Interviewer: Which surface does this antibody Fv cover?

Designer: A stretch of strands and adjoining loops on ApaG from Anaeromyxobacter dehalogenans. All structures and binding outcomes here are computed, not measured.

Interviewer: The target sequence is: MSTAVTEGIEVTVRSTFRPERSEPGRFLFSYSVRVVNQGEAPAQLVSRHWIIVDANGEREEVVGDGVVGQQPHLEPGEHFEYTSFCVLKTPHGSMRGTYRMVRDDGQAFDATIAPFPLVVPGSLN

The starting Fv is: VH: EVQLVQSGAEVKKPGSSVKVSCKASGGNFYHDVISWVRQAPGQGLEWMGGIIIRWDLANYAQKFQGRVTITADESTSTAYMELSSLRSEDTAVYYCARARYFDDPIDSWGQGTLVTVSS VL: NFMLTQPHSVSESPGKTVTISCTRSSGSIDDDPIYWYQQRPGSAPTTVIYRNDKRASGVPDRFSGSIDSSSNSASLTISGLKTEDEADYYCQSIDIADLILVFGGGTKLTVL

How do we tell the residues apart?

Designer: Binder residues carry VH or VL, and the rest are ApaG's. Numbering runs sequentially along each chain. The parent sequence is the best design so far.

Interviewer: Where does VH p.Arg54Lys/VL p.Lys54Thr land relative to the start?

Designer: Below it in predicted binding, so the start stays. VH Lys54 keeps the salt bridge to Glu60, while VL Thr54 gives up a marginal contact with Gln71. VL Pro33 also leaves Val68 and Gly69, which may explain the drop.

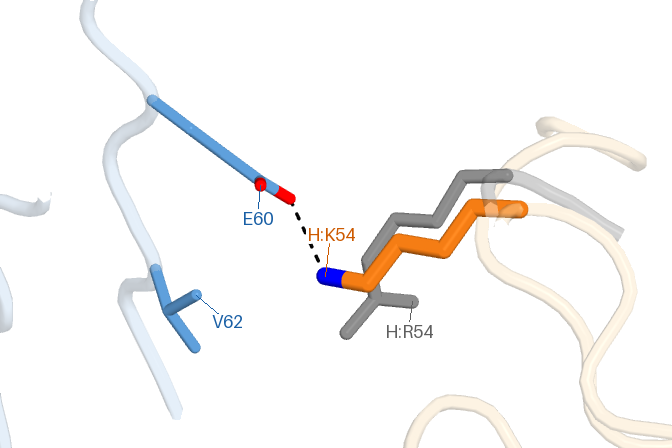
VH p.Arg54Lys beside Glu60 and Val62, with the old side chain gray, the new one orange and target residues blue. Each close-up shows one of several predicted models, with close polar atoms joined by dashes; only those that persist from model to model count as bonds in the text.

Interviewer: Say we introduce VH p.Arg100Leu/VL p.Arg51His. Gain, loss or no real change?

Designer: No real predicted change, so the parent sequence stands. VH position 100 makes no steady contact either way. VL His51 trades a salt bridge with Asp65 for a hydrogen bond to the Gly69 backbone. VH Asp103 loses its bridge to Arg48, perhaps offset by VL Ile96 settling against Phe85.

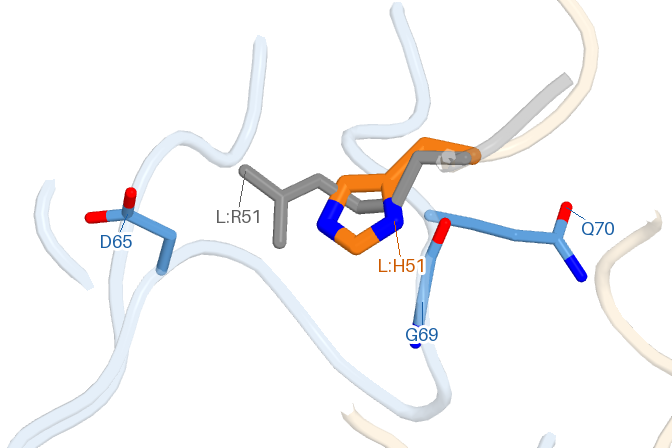
VL p.Arg51His beside Asp65, Gly69 and Gln70.

Interviewer: Is VH p.Leu57Tyr/VH p.Asp103Tyr favourable?

Designer: Yes, the predicted gain is large, and this becomes the parent sequence. In CDR-H2, VH Leu57 only grazes the target, whereas tyrosine lies against Arg26, Leu28 and Val87 and hydrogen-bonds to the Arg21 backbone. In CDR-H3, VH Tyr103 gives up the Arg48 salt bridge, stays against Val68, and bonds to the backbone of Thr83 instead of Val68. Both sites seem to suit a ring with a polar tip, though their contributions aren't separated.

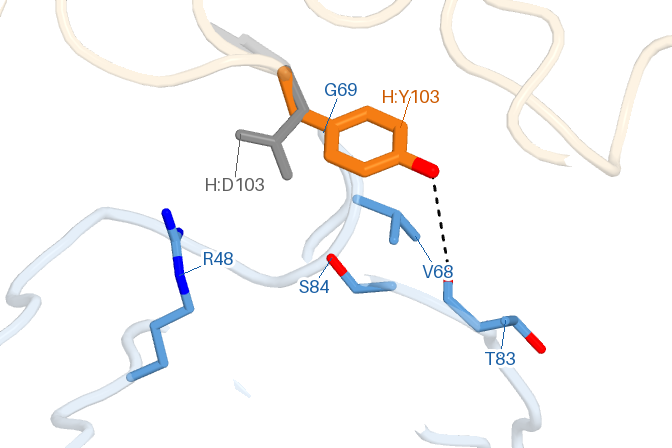
VH p.Asp103Tyr beside Arg48, Val68 and Thr83.

Interviewer: What would you expect from VH p.His31Tyr/VH p.Tyr57Leu?

Designer: Expect much weaker binding. VH Tyr31 merely brushes Glu60. Leucine at VH 57 loses the Arg21 hydrogen bond and the close packing, probably the larger cost.

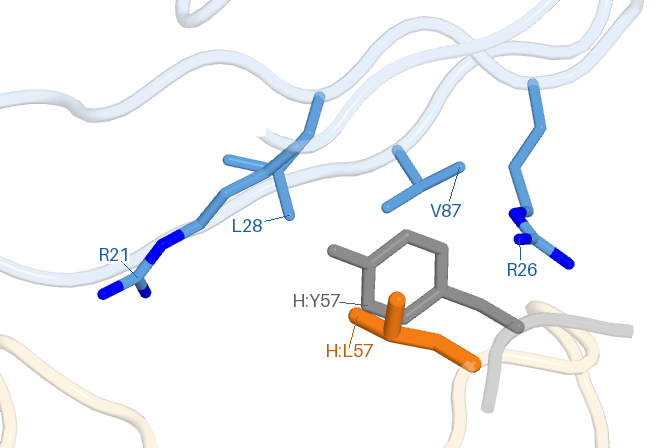
VH p.Tyr57Leu beside Arg21, Arg26, Leu28 and Val87.

Interviewer: Where does VH p.Tyr103Val/VL p.Asp98Gln land?

Designer: Far below the parent sequence, as modelled. VH Val103 still meets Val68 but has no hydroxyl for Thr83. In CDR-L3, VL Gln98 hydrogen-bonds to Arg21 but lacks the charge for the salt bridge. Either loss could matter.

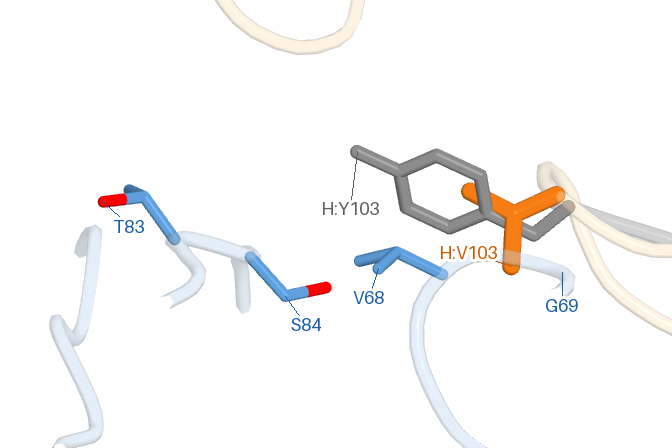
VH p.Tyr103Val beside Val68 and Thr83.

Interviewer: Say we introduce VH p.Arg100Pro/VL p.Ile96Phe. Gain or loss?

Designer: A predicted loss. VL Phe96 extends its contact from Phe85 to Thr83 and Ser84, but VH Tyr101 leaves Val62 and VH Tyr103 loses its Thr83 bond. VH Pro100 makes no steady contact. It may reshape CDR-H3, or the new phenyl ring may crowd that loop.

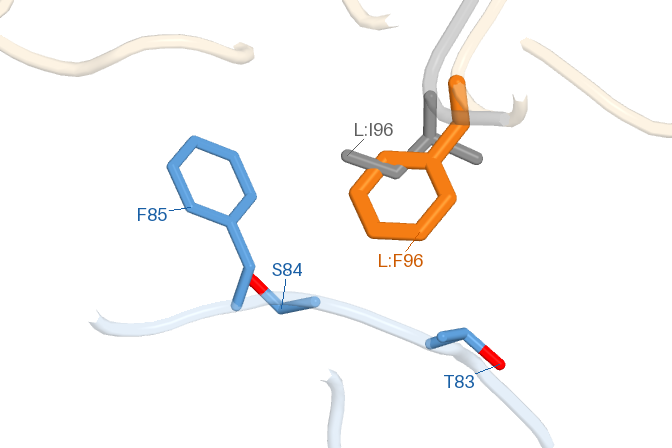
VL p.Ile96Phe beside Thr83, Ser84 and Phe85.

Interviewer: Is VH p.Trp55Glu/VH p.Asp56Val favourable?

Designer: No, it is predicted to be strongly unfavourable, with no reliable placement on the target. In the parent sequence, VH Trp55 covers Phe85, Cys86 and Val87 and hydrogen-bonds to Glu60, while VH Asp56 pairs with Arg26. Putting a charge on that nonpolar patch while removing a salt bridge plausibly costs too much.

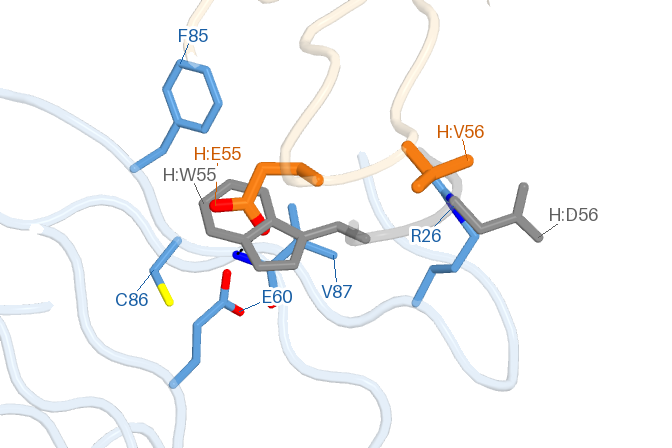
VH p.Trp55Glu/VH p.Asp56Val beside Arg26, Glu60 and Phe85.

Interviewer: What would you expect from VH p.Trp55Tyr/VH p.Tyr103Met?

Designer: Expect much weaker binding. Of the tryptophan's partners, VH Tyr55 retains only Val87, and VH Met103 keeps Val68 without the Thr83 bond. A new salt bridge from VH Asp104 to Arg48 apparently cannot compensate.

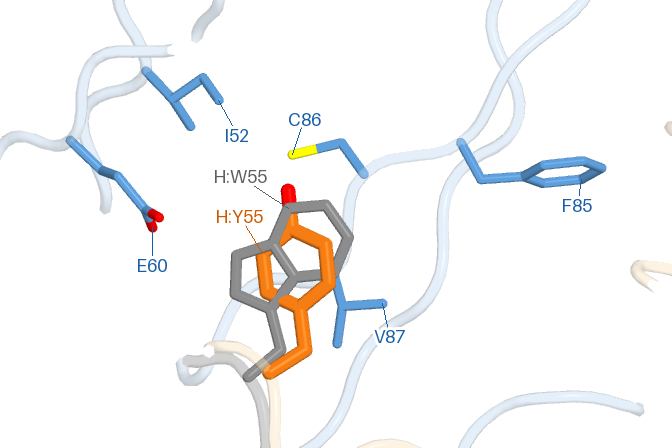
VH p.Trp55Tyr beside Glu60, Phe85 and Val87.

Interviewer: Where does VH p.Tyr57Ile/VL p.Leu99Ala land?

Designer: Far below the parent sequence in the predictions, with a complex too uncertain to read. Isoleucine lacks the ring and hydroxyl of VH Tyr57, and alanine is probably too short to replace VL Leu99 against Arg21 and Phe85.

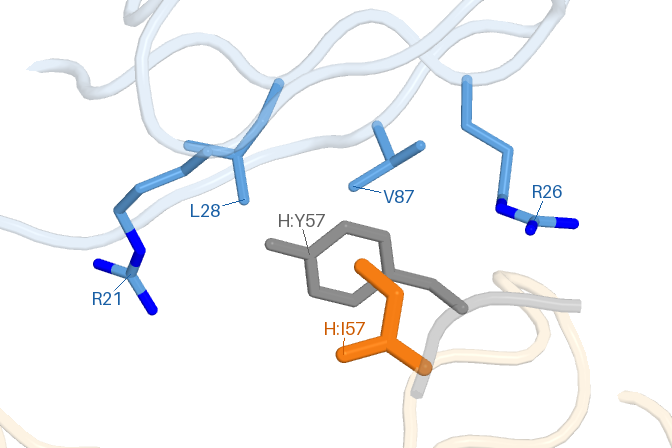
VH p.Tyr57Ile beside Arg21, Leu28 and Val87.

Interviewer: Say we introduce VH p.Tyr30Arg/VL p.Leu99Ile. Gain or loss?

Designer: A slight predicted gain, and both substitutions join the parent sequence. VL Ile99 keeps Phe85 and exchanges Arg21 for Leu28, possibly a better nonpolar match. VH position 30, in CDR-H1, has no steady contact before or after.

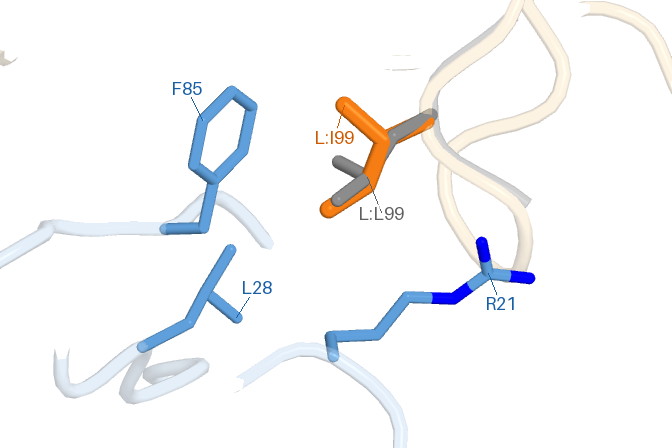
VL p.Leu99Ile beside Arg21, Leu28 and Phe85.

Interviewer: Is VH p.Ile52Leu/VH p.Trp55Ile favourable?

Designer: No, strongly unfavourable as computed, and no trustworthy arrangement emerges. Both original residues rest on Phe85, so reshaping one and shrinking the other may undo that fit.

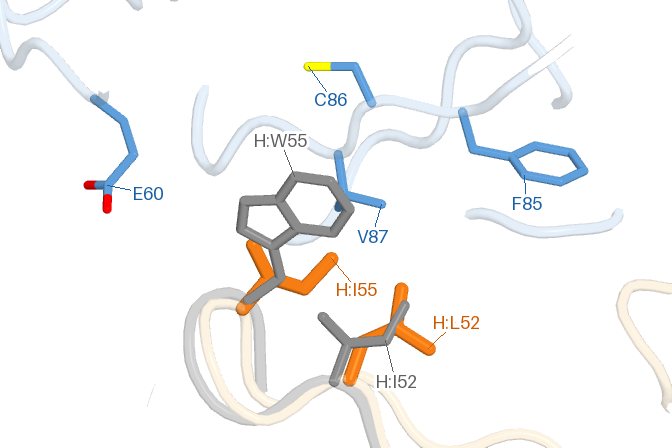
VH p.Ile52Leu/VH p.Trp55Ile beside Glu60, Phe85 and Val87.

Interviewer: What would you expect from VH p.Arg54His/VH p.Trp55Tyr?

Designer: Expect weaker binding. Here VH Tyr55 holds Phe85, Cys86 and Val87 but loses the Glu60 hydrogen bond, and VH His54 touches Glu60 without the salt bridge. VH Arg30 pairs with Glu60 instead, seemingly an incomplete replacement.

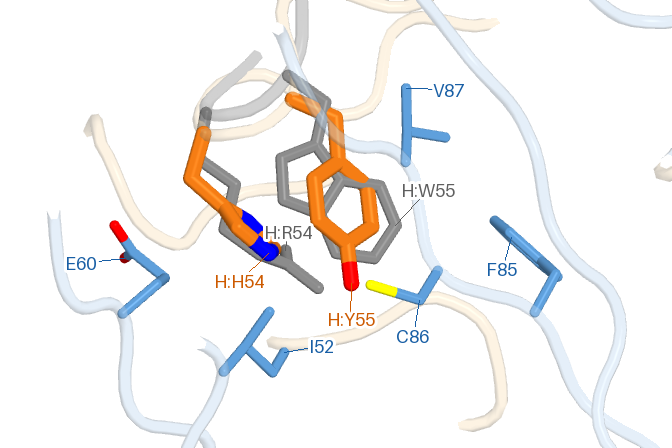
VH p.Arg54His/VH p.Trp55Tyr beside Glu60, Phe85 and Val87.

Interviewer: Where does VH p.Trp55Ala/VH p.Tyr101Trp land?

Designer: Far below the parent sequence, by prediction. VH Ala55 reaches only Val87, while VH Trp101 meets Val62 just as tyrosine does. Uncovering Phe85 and Cys86 is a likely cost.

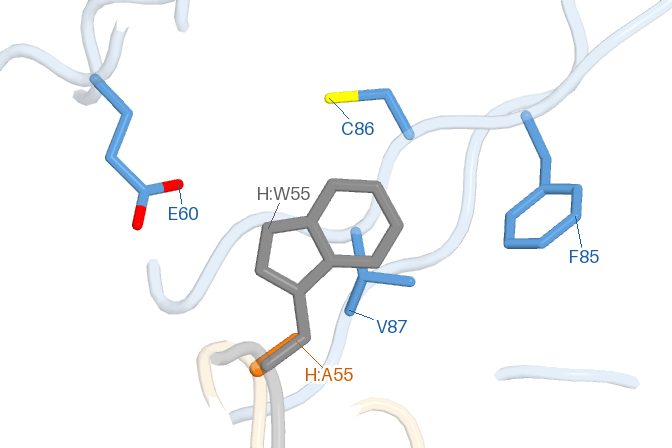
VH p.Trp55Ala beside Glu60, Phe85, Cys86 and Val87.

Interviewer: Say we introduce VH p.His31Arg/VL p.Ala97Phe. Gain or loss?

Designer: A slight computed gain, and both carry forward. VH position 31 still makes no steady contact, and VL Phe97 keeps the same hydrogen bond from its backbone to Arg18. The contacts don't explain this gain.

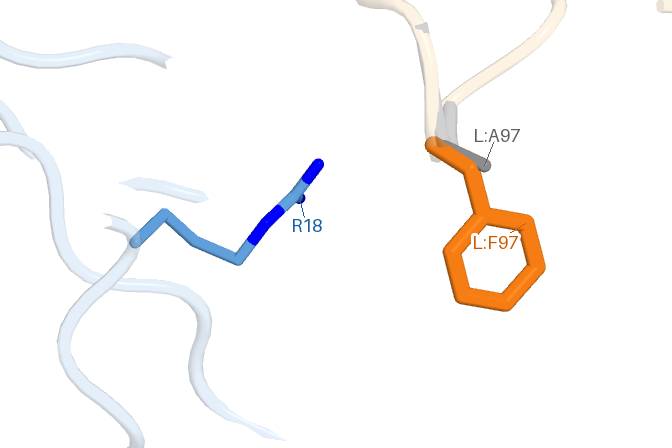
VL p.Ala97Phe beside Arg18.

Interviewer: Is VH p.Trp55Met/VH p.Tyr103His favourable?

Designer: No, it is predicted to be unfavourable. VH Met55 keeps Phe85 and Val87 but loses Cys86 and Glu60. VH His103 stays on Val68 but seems too short to bond to Thr83. VH Arg54 also loses its Glu60 bridge, and VH Tyr57 its Arg21 bond.

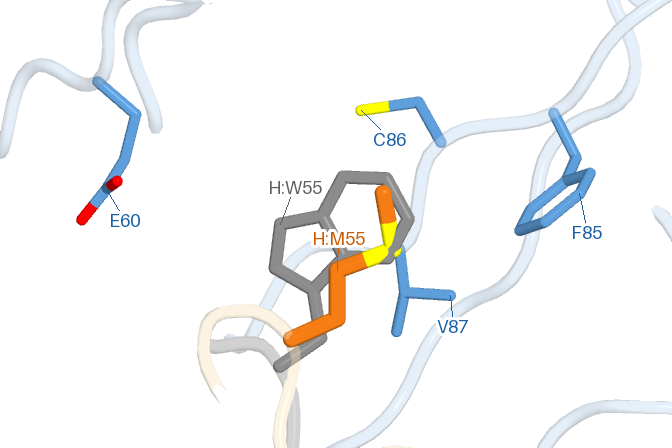
VH p.Trp55Met beside Glu60, Phe85, Cys86 and Val87.

Interviewer: Which design is best overall?

Designer: The one carrying VH p.Tyr30Arg/VH p.His31Arg/VH p.Leu57Tyr/VH p.Asp103Tyr/VL p.Ala97Phe/VL p.Leu99Ile. Its interface is confidently modelled, and its predicted binding is far better than the start's. Its sequence is: VH: EVQLVQSGAEVKKPGSSVKVSCKASGGNFRRDVISWVRQAPGQGLEWMGGIIIRWDYANYAQKFQGRVTITADESTSTAYMELSSLRSEDTAVYYCARARYFYDPIDSWGQGTLVTVSS VL: NFMLTQPHSVSESPGKTVTISCTRSSGSIDDDPIYWYQQRPGSAPTTVIYRNDKRASGVPDRFSGSIDSSSNSASLTISGLKTEDEADYYCQSIDIFDIILVFGGGTKLTVL

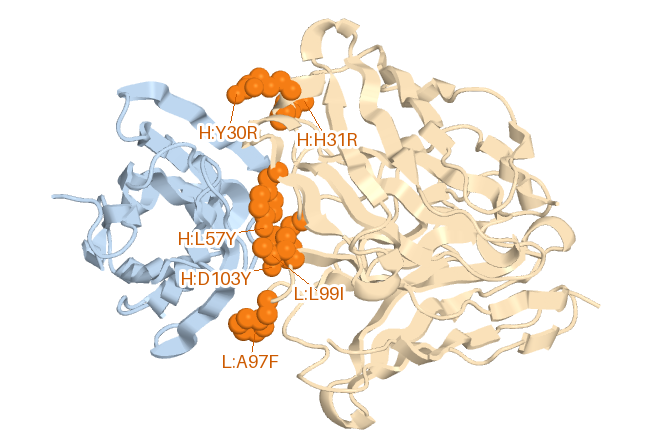
The whole final complex, with ApaG pale blue, the Fv pale orange and side chains that differ from the start as orange spheres.

Interviewer: What does this target want from a binder?

Designer: The predictions favour nonpolar cover around Phe85, supplied by VH Ile52, VH Trp55, VH Phe102, VL Ile96 and VL Ile99. They favour large rings that both pack and hydrogen-bond: tryptophan at VH 55 and tyrosines at VH 57 and VH 103. Around these sit complementary charges, with VH Arg54 facing Glu60, VH Asp56 facing Arg26 and VL Asp98 facing Arg21.

They argue against shrinking those rings or removing those charges, although such substitutions always come paired with another, so individual blame is uncertain. Added bulk does not guarantee a predicted gain, especially when existing packing and hydrogen bonds are lost alongside it.